# Substitutions in a minibinder modelled against NADPH-dependent 7-cyano-7-deazaguanine reductase

Target sequence: MARATKREEMAINPEALPFHGVDIWNHYEVSWLNPKGKPNVATAEIRYECSTPFIVESKSLKLYFNSLNNSEFATPEQIEKTIQQDLEKIIGAPVSVCITPLAQAYPTSYRAQLDGESIDDLDVSCHNYTVDTSTLITTHEQVTETLTSDLLKSNCLVTNQPDWGSVQINYSGNKIDRAGLLQYIVSFRNHNEFHEQCIERIFVDIMAHCHPTELTVYGRYTRRGGIDINPLRSTNPTSRVSNDRLMRQ

Starting binder sequence: GMTNKEKIEFILGQKPYLILRVFDLLIFEKGYSPEDLDEDIIEEEVKNLSEEEVNEIYEEYLEKYKKAQ

This is the structural model for those sequences.
């Protein structure tokens, strides 16, 4: 899928992106056969830049991985390289792929929530469930803070199924009114967009209405079809985030 | 150059491209639901594409994927 079309719908100039970032995908249903026909099972971590000309649709990625279930590979490194090369051809840019066999003796990194101060306990009234930027207001106080919400929900553009997510907003600038931010986040509930597009919209809306000097928006969506999607968009080209699994992933 | 039939056979031989790229065409241009697609259906639908559609996919592959190697 071409990114330019979806970005033009949000009035984003595809030739001068207002952000840097990465799309981080975790796939929990990875399998292949060894040369003796015995199955291997693993997880995959996939990363590619938000600047790539194309993205992969999640159902097609699932079908692609399913096509490997009965293919023979001698080592995890061999299937990893094959997947990387295949995805790079589709995306048109470098792709990072890390295959982790379940047989490895690794403790799984696990976090209950994203780092930051949750705004979800605020007792606010919410009356609008289509994206509403009118509640995005600031005070005059200059801050640097990290806020989180687990109340992000939208619908898949194609299937209309719910997409559940957690969002982290790290910014420097005039203090964002937290009640207004929570109302804004809740307003996505009946909005239909892809995961990446929702996070880009949140970034653009906060930039346009709150005018931070620095902004990073990081989404972590619940798993669908064995895959979760975790878009990161930032004013900082070197922004980094943890890929630790949250409670709902 | 290659005939339309030869281009179809080439595309069908490019399983990762077939699944990952042709899937999008079927969803957004042909009105398929993602829930209704599998590998066999995608392969059959490639055979039913117009000559213009086949050529667009073939030329896209040559430009993007050969240069990426």
């Amino acid at each position: 899928m071409a990114r330019a079309t979806k970005r033009e719908e949000m009035a984003i100039n595809p030739e001068a992106l207002p952000f840097h970032g990465v799309d981080i995908w975790n796939h929990y249903e990875v399998s292949w056969l060894n040369p003796k026909g015995k199955p291997n099972v693993a997880t995959a971590e996939i990363r590619y830049e938000c600047s790539t000309p194309f993205i992969v649709e999640s159902k097609s990625l699932k079908l692609y991985f399913n096509s490997l279930n009965n293919s023979e590979f001698a080592t995890p490194e061999q299937i990893e390289k094959t997947i990387q090369q295949d995805l790079e051809k589709i995306i048109g840019a470098p792709v990072s792929v890390c295959i982790t066999p379940l047989a490895q003796a690794y403790p799984t990194s696990y976090r209950a929530q994203l780092d930051g101060e949750s705004i979800d306990d605020l007792d606010v009234s919410c009356h609008n469930y289509t994206v509403d930027t009118s509640t995005l207001i600031t005070t005059h106080e200059q801050v640097t803070e990290t806020l989180t919400s687990d109340l992000l929900k939208s619908n898949c553009l194609v299937t209309n199924q719910p997409d559940w997510g957690s969002v982290q907003i790290n910014y420097s600038g005039n203090k964002i009114d937290r009640a207004g931010l929570l109302q804004y986040i809740v307003s996505f509930r009946n909005h239909n967009e892809f995961h990446e597009q929702c996070i880009e919209r949140i970034f653009v809306d906060i930039m346009a209405h709150c005018h931070p000097t620095e902004l990073t928006v990081y989404g972590r969506y619940t798993r669908r079809g064995g895959i979760d999607i975790n878009p990161l968009r930032s004013t900082n080209p070197t922004s980094r985030v943890s890929n630790d699994r949250l409670m709902r992933q | 150059g290659m005939t339309n039939k030869e281009k179809i056979e080439f595309i069908l031989g490019q399983k990762p491209y077939l699944i990952l790229r042709v899937f999008d065409l079927l969803i957004f241009e042909k009105g398929y639901s993602p829930e209704d697609l599998d590998e066999d259906i995608i392969e059959e639908e490639v055979k039913n594409l117009s000559e213009e559609e086949v050529n667009e996919i073939y030329e896209e592959y040559l430009e993007k994927y050969k240069k990426a190697q």

The target is NADPH-dependent 7-cyano-7-deazaguanine reductase from Pseudomonadota, and the binder is a 69-residue minibinder. The site on the target includes two helical stretches, one bearing K59, S60, L61, L63, Y64, S67 and L68, and the other D86, L87, K89 and I90. Target loops add M1, I55, V56, E57, V158, T159 and F194. The surface thus mixes aliphatic and aromatic side chains with hydroxyl groups and charges of both signs.

All structures and binding outcomes described here come from computational prediction, and none has been measured. Each step makes one substitution in the parent sequence, meaning the best design up to that point. The first parent sequence is the starting binder, which cannot be placed on the target with confidence.

## Step 1: L37F

L37F is predicted to diminish binding. Binder position 37 lies in a loop, where the substitution exchanges a branched aliphatic side chain for a larger aromatic one. Neither version has a reliable placement on the target, so no contacts are available to explain the difference. The starting binder remains the parent sequence.

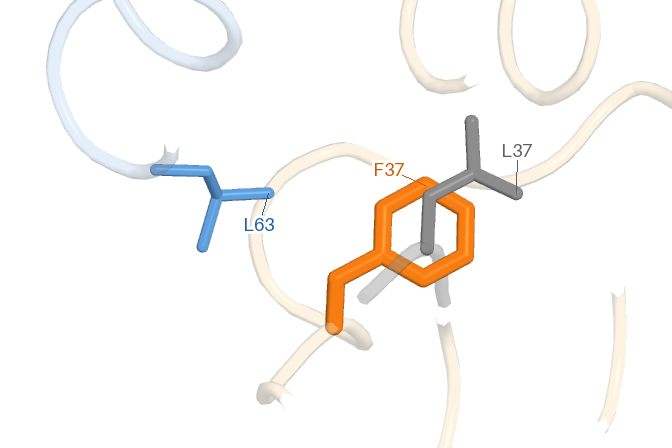
Close-up of L37F with target L63, showing the old side chain in gray, the new one in orange and the target residue in blue. Each close-up shows one of several predicted models, with close polar atoms joined by dashes; a bond that most other predictions lack is treated as absent in the text.

## Step 2: I42L

With I42L, in helix 3 of the binder, the modelled interface improves. The binder now adopts a credible pose, in which its L42 just grazes target L63. So light a contact is unlikely to account for the result alone. Leucine has the same volume as isoleucine but branches farther from the backbone and generally suits a helix better, so it may help the binder hold a shape that fits the site. I42L is carried forward.

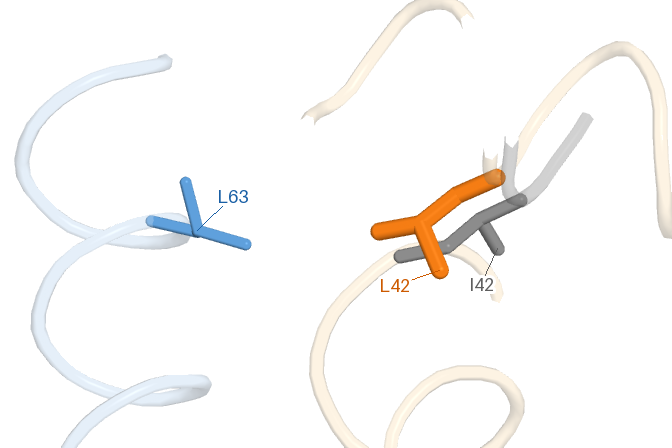
Close-up of I42L with target L63.

## Step 3: I27V

I27V gives a predicted gain. At this position in binder helix 2, both isoleucine and valine rest against target V158, so the hydrophobic pairing survives the removal of one methylene group. The neighbouring binder residue, F28, also picks up a contact with target E57. A plausible reading is that the shorter side chain lets this end of the helix settle more closely onto the target loops. I27V joins the parent sequence.

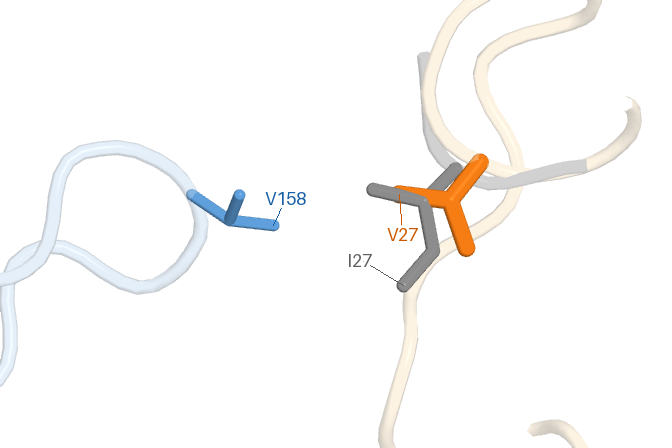
Close-up of I27V with target V158.

## Step 4: Y61A

The Y61A variant is predicted to bind more tightly. Position 61 is in binder helix 4, and neither tyrosine nor alanine there touches the target consistently. The change at the interface appears elsewhere, as binder K15 comes to lie against target L68. The effect is therefore probably indirect: replacing a bulky ring with a small, helix-favoring residue may adjust how the binder's helices sit together. Y61A is retained.

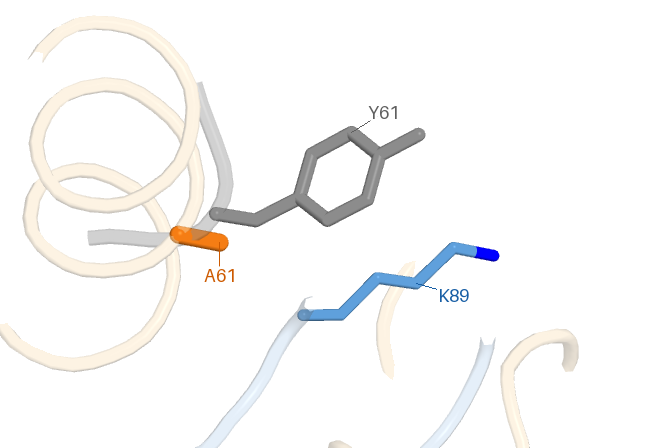
Close-up of Y61A with target K89.

## Step 5: L20V

L20V results in a predicted loss. In the parent sequence, L20 projects from helix 2 against target S60, Y64 and I90, spanning both helical stretches of the site. Valine keeps target I90 and meets V56, but gives up S60 and Y64. It is still hydrophobic, yet seems too short to bridge the two stretches as leucine does. The binder keeps L20.

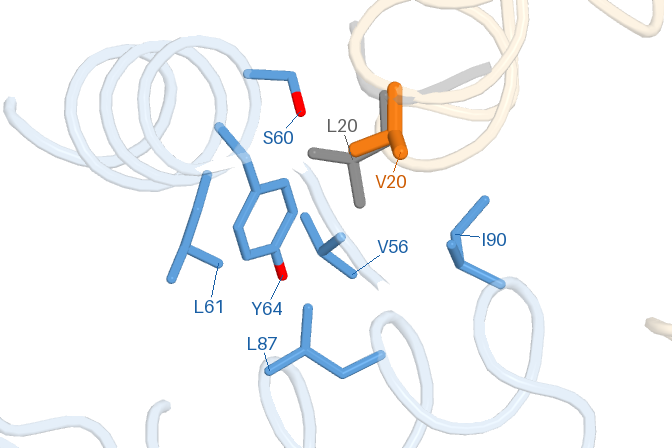
Close-up of L20V with target V56, S60, L61, Y64, L87 and I90.

## Step 6: F28K

The modelled interface deteriorates sharply with F28K. The ring of F28, in binder helix 2, nestles among target M1, E57, V158 and F194, whereas lysine only brushes target F54. The binder also shifts on the target. Its P16 gains contacts with target Y64 and L68, and its L20 with target D86, but its K15 loses both the packing against target Y64 and L68 and the hydrogen bond to target S67.

A charged, flexible side chain appears to be a poor replacement for a ring in this largely nonpolar cluster, and the contacts gained elsewhere do not compensate. The substitution is not kept.

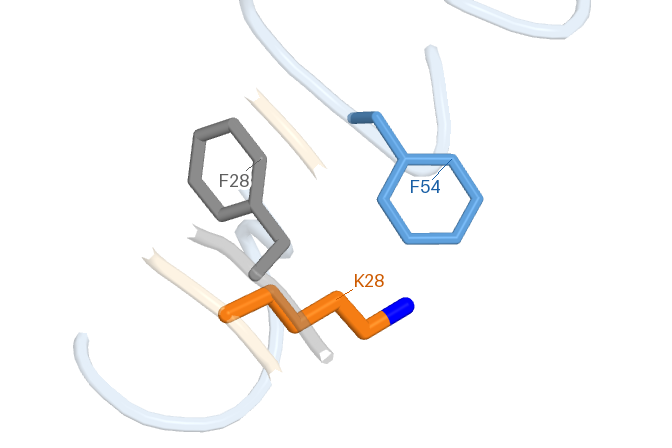
Close-up of F28K with target F54, with the parent binder laid onto the variant's pose.

## Step 7: K15L

K15L is predicted to diminish binding greatly. K15, in binder helix 2, lies against target Y64, S67 and L68 and forms a hydrogen bond to S67. Leucine retains only the contact with target Y64. Lysine offers a long aliphatic stem for packing and a terminal amine for hydrogen bonding, and the loss probably reflects leucine's shorter reach and lack of a polar tip. K15 stays in the parent sequence.

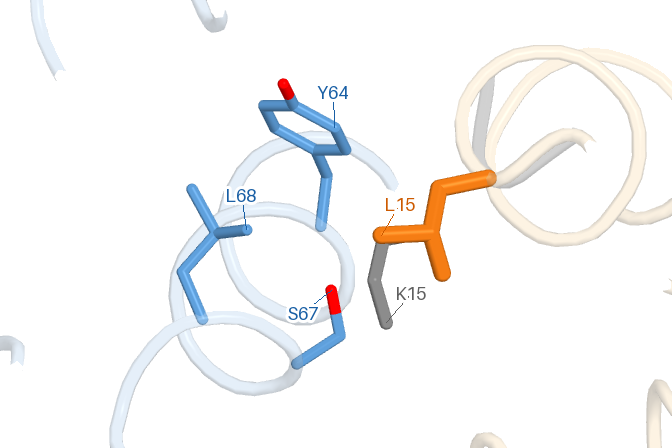
Close-up of K15L with target Y64, S67 and L68.

## Step 8: L20F

L20F leaves predicted binding essentially unchanged. Phenylalanine preserves the leucine's contacts with target S60, Y64 and I90 and extends to V56, L61 and L87. At the same time, binder K15 loses touch with target L68. The pocket appears to accept a larger hydrophobic group, but the extra packing may be offset by small adjustments along the helix. With no clear advantage to the ring, the parent sequence keeps L20.

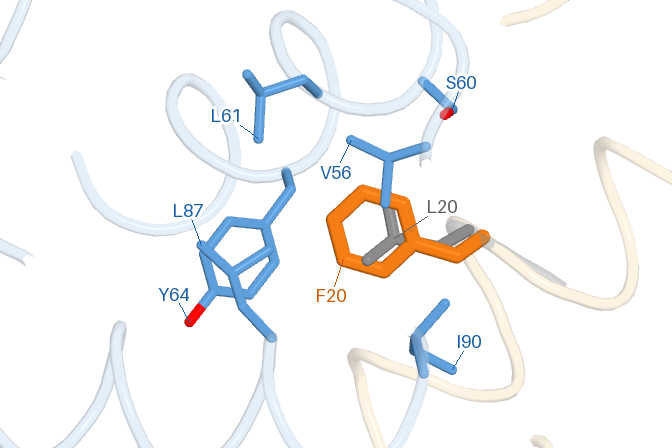
Close-up of L20F with target V56, S60, L61, Y64, L87 and I90.

## Step 9: K64A

K64A is predicted to boost binding. In binder helix 4, the lysine leans on target F54, while the alanine sits against target K89 instead. Removing a long, positively charged side chain may let this helix approach the target lysine without crowding or repulsion. Size and charge change together, so their contributions cannot be separated. K64A is carried forward alongside I27V+I42L+Y61A.

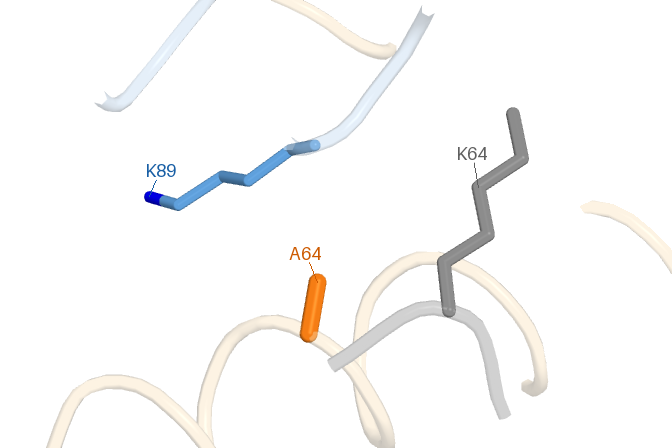
Close-up of K64A with target K89, with the parent binder laid onto the variant's pose.

## Step 10: F23M

F23M brings a large predicted loss. From the middle of binder helix 2, F23 covers target E57, K59, S60 and L63. Methionine still reaches the last three but no longer meets E57. Although it is hydrophobic, its flexible chain probably cannot reproduce the broad, rigid face that the ring presents to target L63 and to the carbon portions of the nearby polar residues. The parent sequence is unchanged.

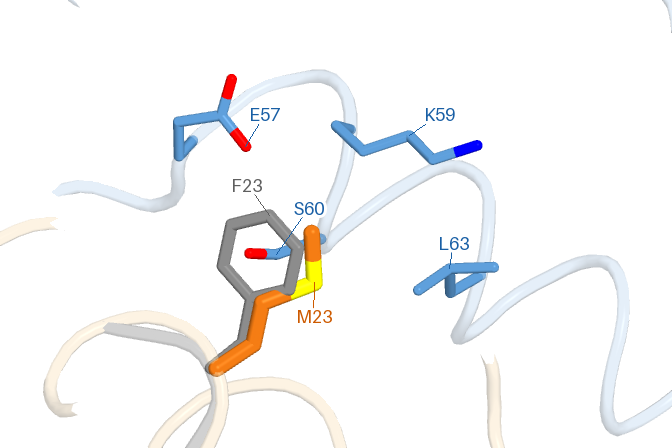
Close-up of F23M with target E57, K59, S60 and L63.

## Step 11: F28K

F28K, this time in a parent sequence containing K64A, is predicted to bind more weakly. The ring's contacts with target M1, E57, V158 and F194 disappear, and the lysine finds no lasting partner, not even the acidic E57. Binder K15 also loses its packing against target Y64. The penalty is less severe than in step 6, but both results suggest that binder F28 helps to seat the whole of helix 2. The phenylalanine is retained.

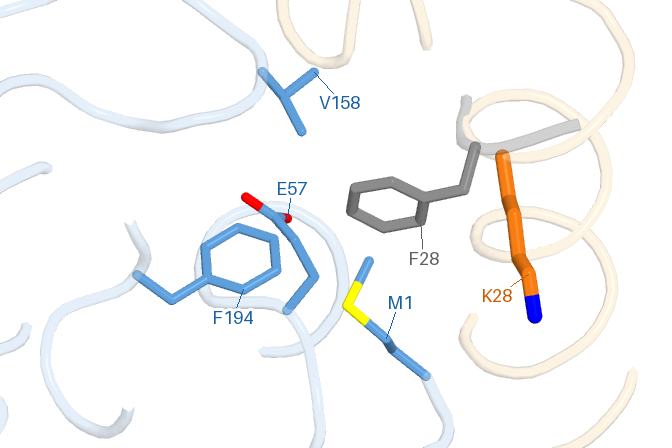
Close-up of F28K with target M1, E57, V158 and F194.

## Step 12: A68D

A68D is about neutral for predicted binding. A68, near the end of binder helix 4, has no persistent contact with the target, whereas aspartate forms a salt bridge with target K89. Ion pairs at the edge of an interface often contribute little, because both charges are already well solvated and pairing restricts their motion. That may be the case here. The substitution is not carried forward.

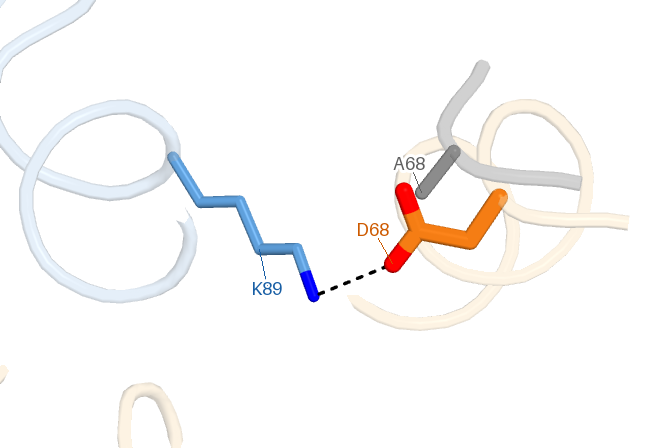
Close-up of A68D with target K89.

## Step 13: F23T

With F23T, the modelled interface deteriorates. Of the target residues under the ring, E57, K59, S60 and L63, threonine reaches only S60. This small, polar side chain presumably leaves much of the patch uncovered. The loss is nevertheless milder than with methionine, which keeps more of the packing, and the contacts do not explain that order. Both comparisons favor the ring, and the binder keeps F23.

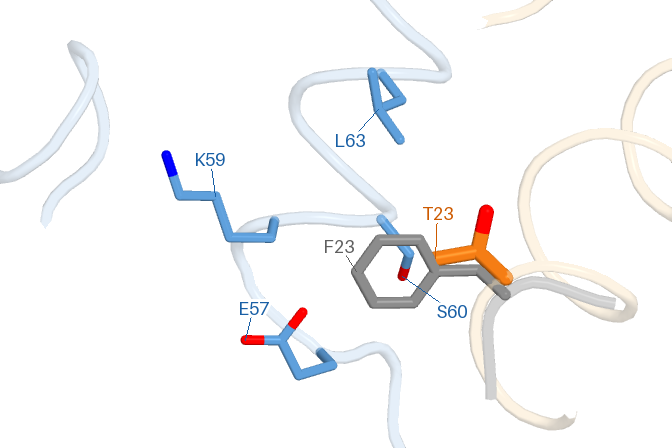
Close-up of F23T with target E57, K59, S60 and L63.

## Step 14: V27F

The V27F variant is predicted to bind much more weakly. Phenylalanine maintains the valine's contact with target V158 and adds one with target E57, but the adjacent binder F28 loses its own contact with V158. The two rings may compete for the same space against the target loops. Together with step 3, where valine outranks isoleucine, this suggests that binder position 27 has little room for bulk. V27 remains.

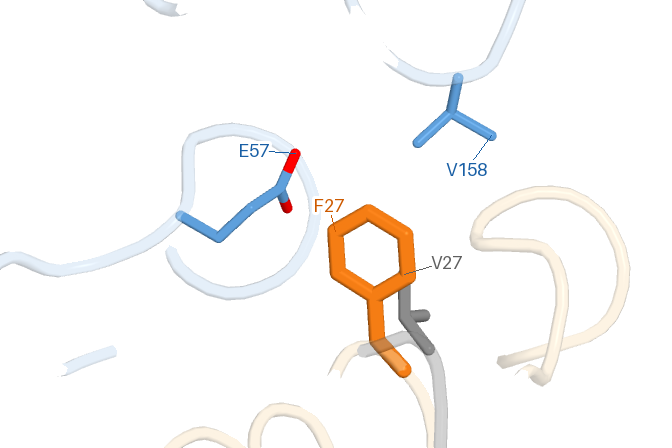
Close-up of V27F with target E57 and V158.

## Step 15: L20R

A large predicted loss follows from L20R. Leucine fits against target S60, Y64 and I90, but with arginine the binder no longer has a dependable pose, so its new contacts cannot be assigned. The likely cause is the cost of burying a long, charged side chain in a mostly hydrophobic pocket. This fits the milder loss with valine and the tolerance of phenylalanine, both of which are nonpolar. L20R is discarded.

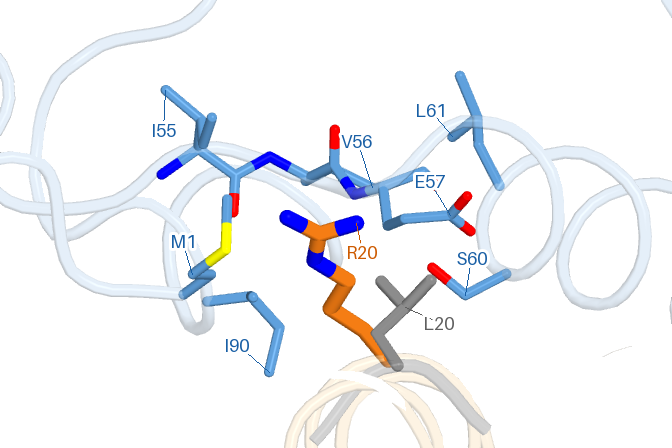
Close-up of L20R, laid onto the parent binder's pose, with target M1, I55, V56, E57, S60, L61 and I90.

## The final design

The best design in the series is I27V+I42L+Y61A+K64A. It has a confidently modelled interface and is predicted to bind far more tightly than the starting binder.

Final binder sequence: GMTNKEKIEFILGQKPYLILRVFDLLVFEKGYSPEDLDEDILEEEVKNLSEEEVNEIYEEALEAYKKAQ

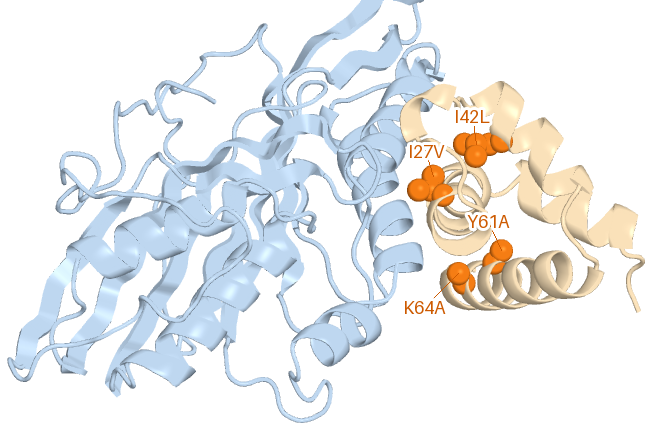
The whole final complex, with the target in pale blue, the binder in pale orange and the side chains that differ from the start as orange spheres.

## What this target wants from a binder

In the models, binder helix 2 carries most of the interface. The predictions favor lysine at position 15, where it packs against target Y64 and L68 and hydrogen bonds to the side chain and backbone of target S67. At position 20 they favor a hydrophobic residue long enough to span target S60, Y64 and I90, with leucine and phenylalanine about equal. Phenylalanine is preferred at position 23, over target E57, K59, S60 and L63, and at position 28, among target M1, E57, V158 and F194. A compact valine at position 27 meets target V158 and appears to leave room for the neighbouring ring.

Other binder residues complete the interface, although their preferences are untested. P16 lies against target D86 and I90, and I19 against target L63 and Y64. Binder Y17 contacts target K89 and I90 and hydrogen bonds to the K89 backbone, while binder D24 hydrogen bonds to the backbone of target M1. From a binder loop, P34 touches target K59, V158 and T159.

Outside helix 2, the predictions favor alanine at binder position 64, beside target K89, together with leucine at 42 and alanine at 61, which probably both act indirectly. They disfavor a positive charge at 20 or 28, leucine at 15, valine at 20, loss of the ring at 23 and added bulk at 27, as well as phenylalanine at 37 in the starting binder. Additional contacts alone do not ensure a predicted gain, as neither the wider packing of L20F nor the salt bridge of A68D improves on its parent sequence.